# Fitting a minibinder to a hemerythrin domain protein

The surface this binder covers is mostly helical, a stretch of leucines, valines and other nonpolar side chains interspersed with polar ones. It belongs to a hemerythrin domain-containing protein from the Bacteroidota/Chlorobiota group.

Target sequence: MSHLENNSDYLRRNVEKDTNGEPEFSPMDPPDAYHPPSLQAVPKNELAPLLQQLMDEHQKLTEALERFEKILIEIRKEGITRERNAALGGFYRVIDETVALHHLREERLLFPLLHDRLIDKGEHSTGAIRESAVDVMESDHIRTMQLASLTLNLMGLASRLPDPASQAVVIDLAVEQGLALSELMRLHIFREDNVVFPLAHSLISQEEFSEMQEKSIKYFSAGH

Starting binder: MAEKLRRFLEKYIELINKLAKKVDFSGDGDISYSEWLRFSLSILLYGFEKFQKNDDEDVFDIFD

Co-folded model of the target and the binder:
Amino acid sequence: MSHLENNSDYLRRNVEKDTNGEPEFSPMDPPDAYHPPSLQAVPKNELAPLLQQLMDEHQKLTEALERFEKILIEIRKEGITRERNAALGGFYRVIDETVALHHLREERLLFPLLHDRLIDKGEHSTGAIRESAVDVMESDHIRTMQLASLTLNLMGLASRLPDPASQAVVIDLAVEQGLALSELMRLHIFREDNVVFPLAHSLISQEEFSEMQEKSIKYFSAGH
Amino acid sequence: MAEKLRRFLEKYIELINKLAKKVDFSGDGDISYSEWLRFSLSILLYGFEKFQKNDDEDVFDIFD
Repeated sequence: MSHLENNSDYLRRNVEKDTNGEPEFSPMDPPDAYHPPSLQAVPKNELAPLLQQLMDEHQKLTEALERFEKILIEIRKEGITRERNAALGGFYRVIDETVALHHLREERLLFPLLHDRLIDKGEHSTGAIRESAVDVMESDHIRTMQLASLTLNLMGLASRLPDPASQAVVIDLAVEQGLALSELMRLHIFREDNVVFPLAHSLISQEEFSEMQEKSIKYFSAGH
Repeated sequence: MAEKLRRFLEKYIELINKLAKKVDFSGDGDISYSEWLRFSLSILLYGFEKFQKNDDEDVFDIFD
């Protein structure tokens, strides 16, 4: 946890305002409360293939989040059923099979080089330890897993309680964690699609992206 | 019971949030997601057993 201080230029301040120096960022904040740097949007078809694949995975995840939110609201209103529990299981399969590998490719391929380029361009906190937008994204990955585990464990406890009043208390807190998870993931996707990937496009060469794509296929394929 | 149960659960959530900040989930990190799930669940079940026996939401002090 060496990336806590920030006294940076415009880009660093915008990227880190909502997360650095504050309590853990709440995904309850609306997306428009975060004002990303004024970067020109890059059409998806002009991005490197790795970035396009990551954005395709974001689309799939957004669709899963819509279903997840609906099930949580139904559980809060009407309780846990076999069908609703199976739908929760479906979302956690997306976590295990898609999100984990998605995070791994970002953390092992994209983020290390992007972080170095942000540091080289002066897009970082000031102080002995330099933090970039990458540190914010990696913090989001941790908090995603944290909220996912809380939601699952609390739902599991709720399903084991015989007393309806106790069950409702546990469900209420579980749903709070799950809705917070969904809001965090949506903000994370928005920031990657609209800030982080455009920065990667501008700071990383096509040859460097080709090397990442080769490693992604060779070492980080879903089919392995 | 319901008020104490809520306070117990809020203390559990607070503990998990604190512990998760210290864990690295990356490929060369300290713990896998499934290991974290088993650990965080074991804390919940331990705490809930103590809560039921003692009717006391302050059961997580051993993790401080």

The binder has 64 residues and meets the target with two helices; every residue numbered above 64 here is the target's. All structures and binding effects described are computed predictions, not measurements. Each step makes one or more swaps in the incumbent, the best design so far, and is judged against it.

## L9D

What happens when aspartate replaces L9 in binder helix 1? The predicted loss is large. L9 rests against the target's V170 and L173, whereas the variant finds no reliable placement. Burying a charge among these nonpolar side chains is probably too costly.

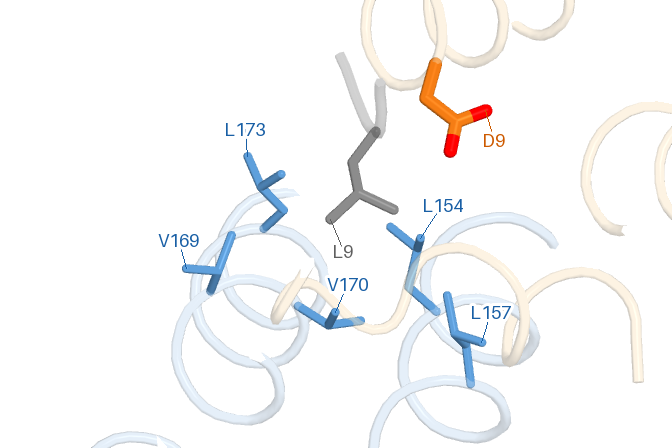
L9D overlaid on the earlier pose, with the old side chain gray, the new one orange and target residues, including V170 and L173, blue. Each close-up shows one of several predicted models, with close polar atoms joined by dashes; only those that persist from model to model count as bonds in the text.

## F48M

Can methionine stand in for F48 in helix 2? The modelled interface deteriorates, and the starting design stays. The ring touches the target's L157 and L161, while methionine reaches only L157. A few contacts shift elsewhere too, but a broad ring seems better suited to spanning both leucines.

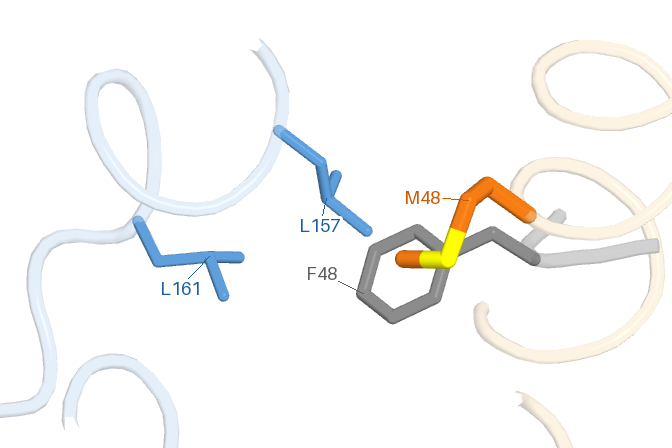
F48M beside the target's L157 and L161.

## Y33F

What comes of removing the hydroxyl from Y33 in helix 2? A predicted gain follows, and this variant becomes the incumbent. Tyrosine contacts the target's I95 and M145; phenylalanine keeps both and adds Y92, A148 and S149. Without a polar tip to satisfy, the ring may settle more easily into this largely nonpolar pocket.

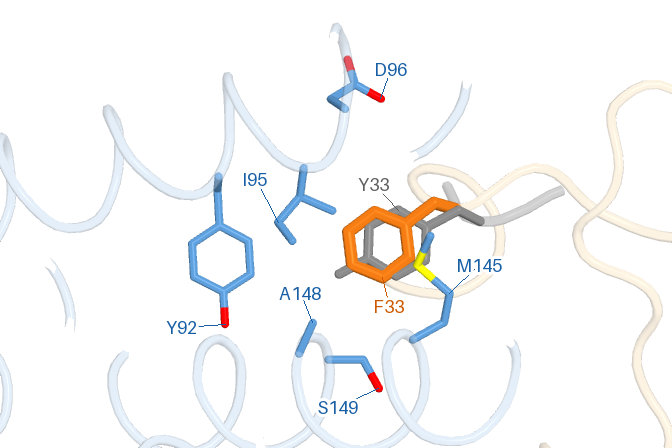
Y33F among the target's Y92, I95, M145, A148 and S149.

## L5Y, I13A, N17M and D28G

How does the binder fare with L5Y, I13A and N17M in helix 1 and D28G in the loop? Together they bring a predicted loss and are dropped.

Y5 retains the target's S166 and V169, adding a hydrogen bond to S166. However, A13 keeps only L150, giving up L154 and Q177; M17 loses a hydrogen bond to R143; and G28 loses a salt bridge to R108. The binder's R6 also parts from D172. Any of these could contribute.

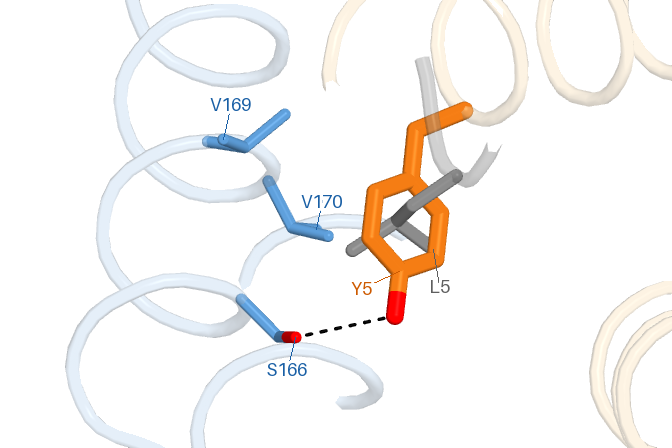
L5Y near the target's S166, V169 and V170.

## Y12V, W36Y, L37Q and L45E

What if Y12V in helix 1 accompanies W36Y, L37Q and L45E in helix 2? The modelled interface deteriorates, so the incumbent holds.

Valine loses the hold Y12 has on the target's L150 and N153. Y36 lies against Q146 and S149 without tryptophan's hydrogen bond to S149. Q37 gains hydrogen bonds to N153, and E45 forms a salt bridge with R160. These new polar links apparently fail to offset the costs, though no swap is isolated.

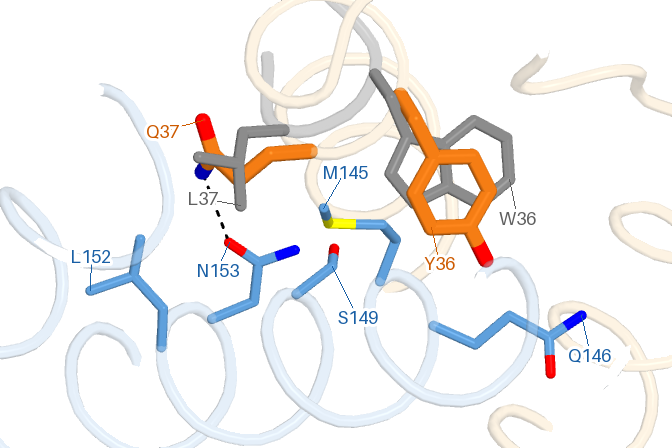
L37Q and W36Y with the target's Q146, S149, L152 and N153.

## R6E, L9T, K21T and L44R

Where do R6E, L9T and K21T in helix 1 lead when joined by L44R in helix 2? They lead to a large predicted loss, with no dependable bound arrangement.

In the incumbent, R6 pairs with the target's D172, L9 meets V170 and L173, and L44 lies on N153, L154 and L157, while K21 only grazes Q146. Charge repulsion at D172 and polar groups on nonpolar patches are both plausible causes.

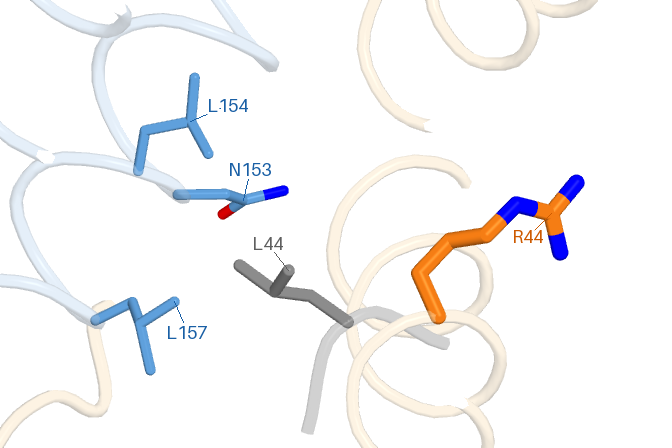
L44R overlaid on the earlier pose beside the target's N153, L154 and L157.

## A2M, F25E, L41A and L45Q

What is the effect of A2M and F25E in helix 1 with L41A and L45Q in helix 2? The modelled interface improves, and all four swaps carry forward.

Where alanine hardly reaches the target's V169, M2 contacts A165, S166 and V169. The other three give up packing, on M145, N153 and R160 respectively. Elsewhere, the binder's D24 gains I142, and D30 takes over from D28 as the partner of R108. The added reach of helix 1 may help, but the credit belongs to the set.

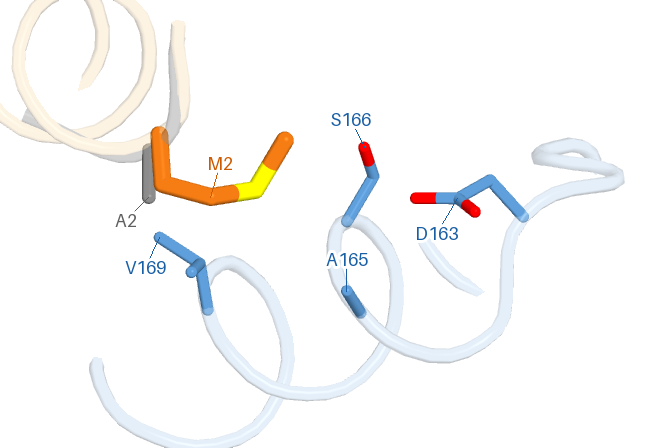
A2M beside the target's A165, S166 and V169.

## M2Y, Y12W, D24M and A41L

Do M2Y, Y12W and D24M in helix 1, plus A41L in helix 2, shift the prediction? It stays about level, and the incumbent remains.

Y2 trades the target's V169 for a hydrogen bond to D163. W12 and M24 keep their neighbours but lose hydrogen bonds to N153 and S139 respectively, while L41 regains packing on N153. Gains and losses may cancel, or each may be small.

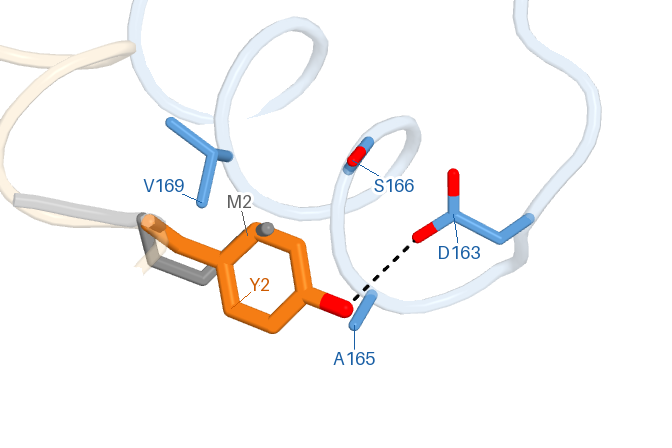
M2Y with the target's D163, A165, S166 and V169.

## V23I, W36I, L37F and A41N

How about V23I in helix 1 with W36I, L37F and A41N in helix 2? No appreciable predicted change results, and none is kept. Position 23 only skims the target's I142 either way. I36 loses firm contact with M145 and the hydrogen bond to S149, while F37 and N41 add packing on N153, perhaps in compensation.

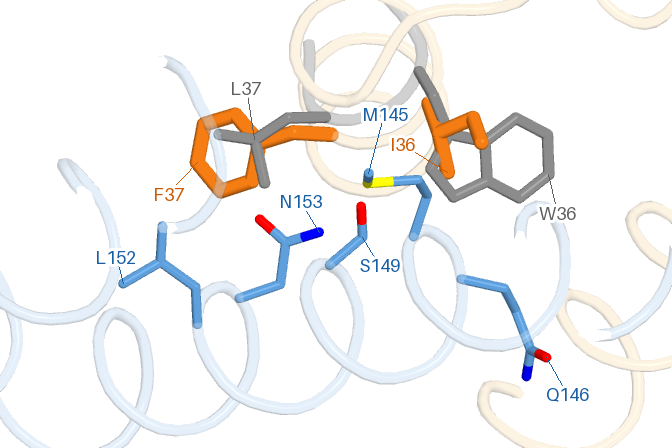
L37F and W36I near the target's M145, S149, L152 and N153.

## R6I, A20K, F33V and A41P

What follows from R6I and A20K in helix 1 with F33V and A41P in helix 2? The modelled interface deteriorates sharply, and the binder cannot be placed with confidence.

The swaps remove the arginine that pairs with the target's D172, lengthen the side chain facing Q146 and shrink the one between Y92 and M145. Proline may also distort helix 2. Their shares of the damage cannot be separated here.

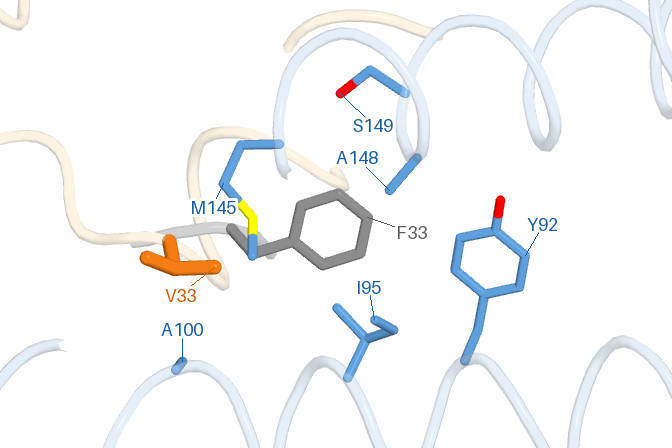
F33V among the target's Y92, I95, M145 and A148.

## A20T

Does threonine in place of A20 in helix 1 make a difference? The prediction is essentially unchanged, so alanine stays. Both residues touch the target's Q146, suggesting room for a slightly larger side chain but little reward for it.

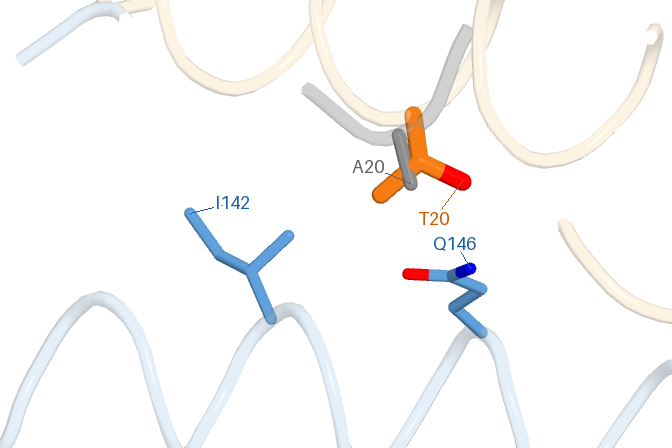
A20T beside the target's I142 and Q146.

## M2L, E3K, D24M and F33Y

How do M2L, E3K and D24M in helix 1 perform with F33Y in helix 2? The outcome is a predicted loss.

L2 lets go of the target's S166, M24 loses the hydrogen bond to S139, and position 3 has no lasting contact either way. Y33 touches the same residues as F33, so its contacts reveal no penalty. The earlier gain from Y33F makes the hydroxyl a suspect, though this step does not isolate it.

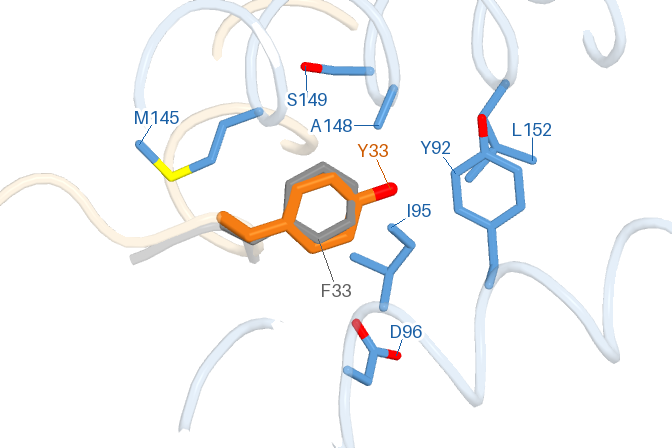
F33Y among the target's Y92, I95, M145, A148 and S149.

## F33V

What does F33V in helix 2 do alone? It produces a large predicted loss. Valine keeps the target's I95 and M145 but no longer reaches Y92, A148 or S149. Being nonpolar appears insufficient here: the pocket seems to need a ring's size as well.

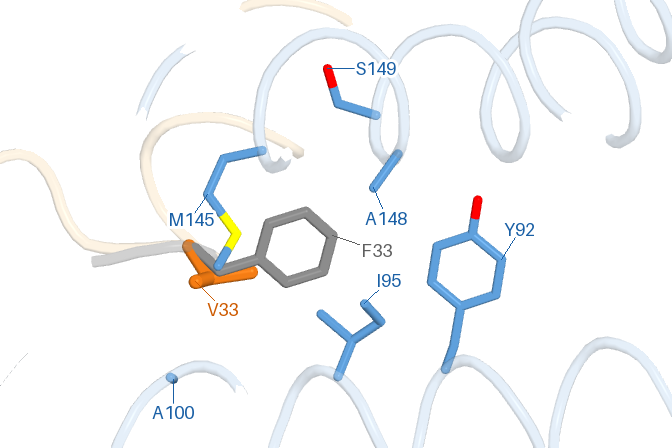
F33V with the target's Y92, I95, M145, A148 and S149.

## F48Y

What if F48 in helix 2 becomes tyrosine? The modelled interface holds steady, and phenylalanine is retained. Either ring spans the target's L157 and L161, which methionine does not. A hydroxyl seems easier to accommodate here than at binder position 33.

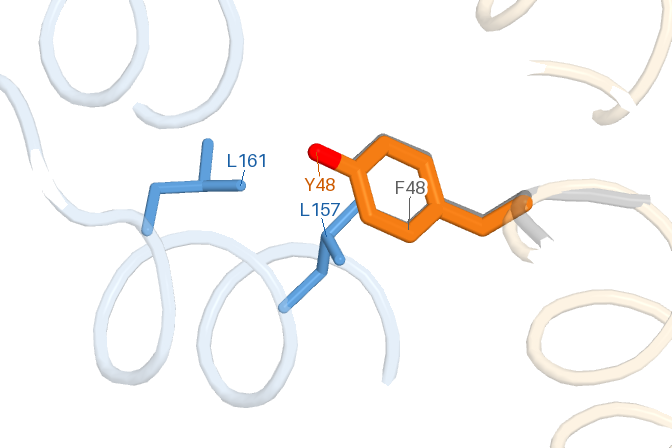
F48Y beside the target's L157 and L161.

## M2N

How does asparagine compare with M2 in helix 1? Neither a gain nor a loss is predicted, and methionine stays. N2 still touches the target's A165 and V169 and forms a hydrogen bond to S166. This end of the interface apparently accepts polar as well as nonpolar side chains.

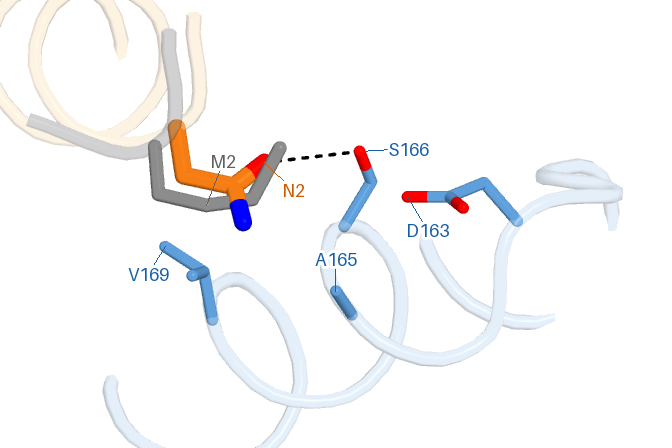
M2N near the target's A165, S166 and V169.

## L37A

What comes of trimming L37 in helix 2 to alanine? The prediction hardly moves, leaving the incumbent in place. Packing on the target's S149 and L152 disappears, as do hydrogen bonds from the binder's Y12 and W36, while A37 gains a backbone hydrogen bond to N153. The contacts do not readily explain this tolerance.

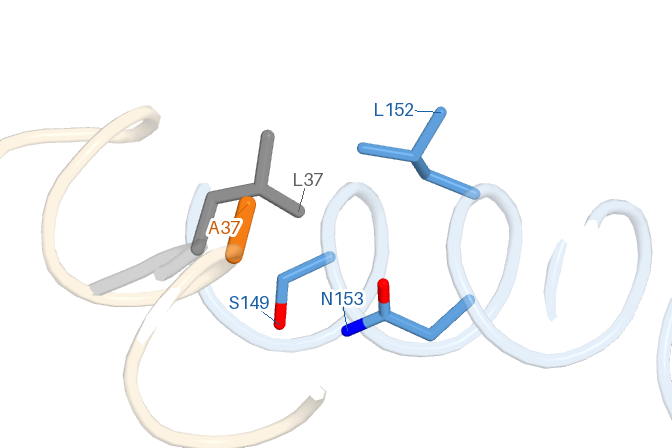
L37A with the target's S149, L152 and N153.

## W36L

Can leucine take over from W36 in helix 2? The modelled interface is about as good, though the swap is not adopted. L36 keeps the target's M145 and adds Q146. The hydrogen bond to S149 goes, along with that from the binder's Y12 to N153, so neither looks essential.

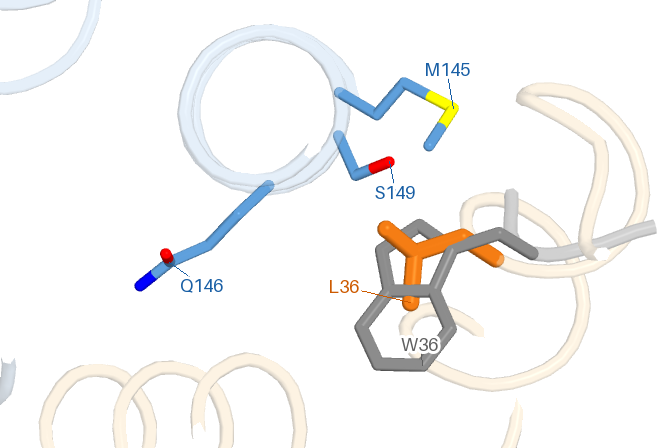
W36L beside the target's M145, Q146 and S149.

## L5A

What happens when L5 in helix 1 is shortened to alanine? The modelled interface deteriorates severely. Leucine lies against the target's S166 and V169, whereas alanine makes no stable contact. Covering this patch probably requires a longer side chain.

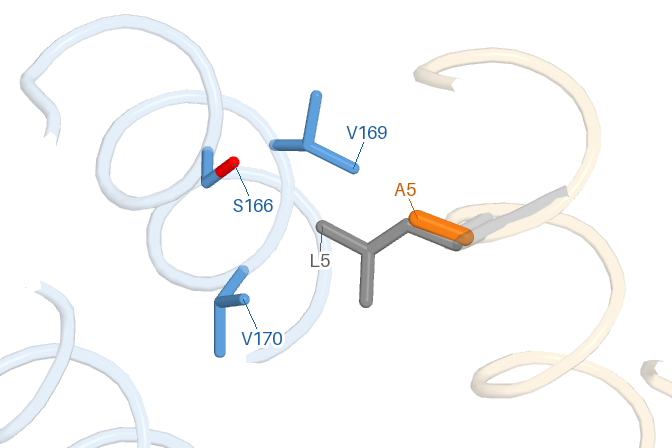
L5A near the target's S166, V169 and V170.

## What this target wants

The best design carries Y33F, A2M, F25E, L41A and L45Q. It shows a predicted gain over the start, and its interface is modelled with confidence.

Final binder: MMEKLRRFLEKYIELINKLAKKVDESGDGDISFSEWLRFSASILQYGFEKFQKNDDEDVFDIFD

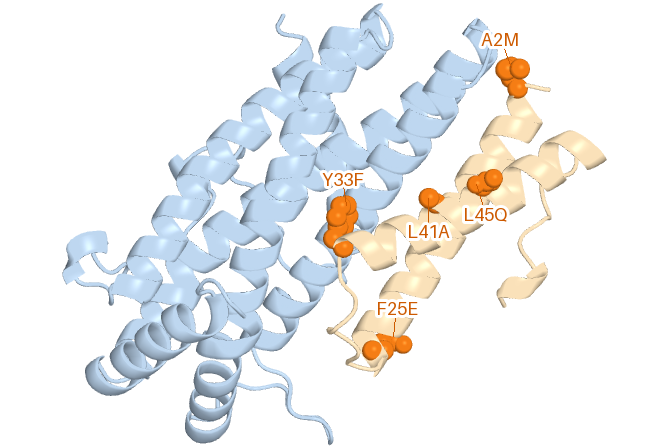
The final complex, with the target pale blue, the binder pale orange and side chains that differ from the start as orange spheres.

The predictions favor well-fitted nonpolar side chains on both binder helices. The clearest cases are leucine at 5 against the target's S166 and V169, leucine at 9 against V170 and L173, and phenylalanine at 33 in the pocket around Y92, I95 and M145. At position 48 they favor a ring, phenylalanine or tyrosine, across L157 and L161.

The binder's R6, paired with D172, and Y12, I13 and L44, lying along the target's leucines, also look worth keeping, although they change only in combined steps. Positions 2, 20, 36 and 37 each tolerate a single swap with little predicted effect.

The predictions argue against aspartate at 9, alanine at 5, valine or tyrosine at 33 and methionine at 48. Overall, they favor preserving the fit at these positions over adding polar links elsewhere.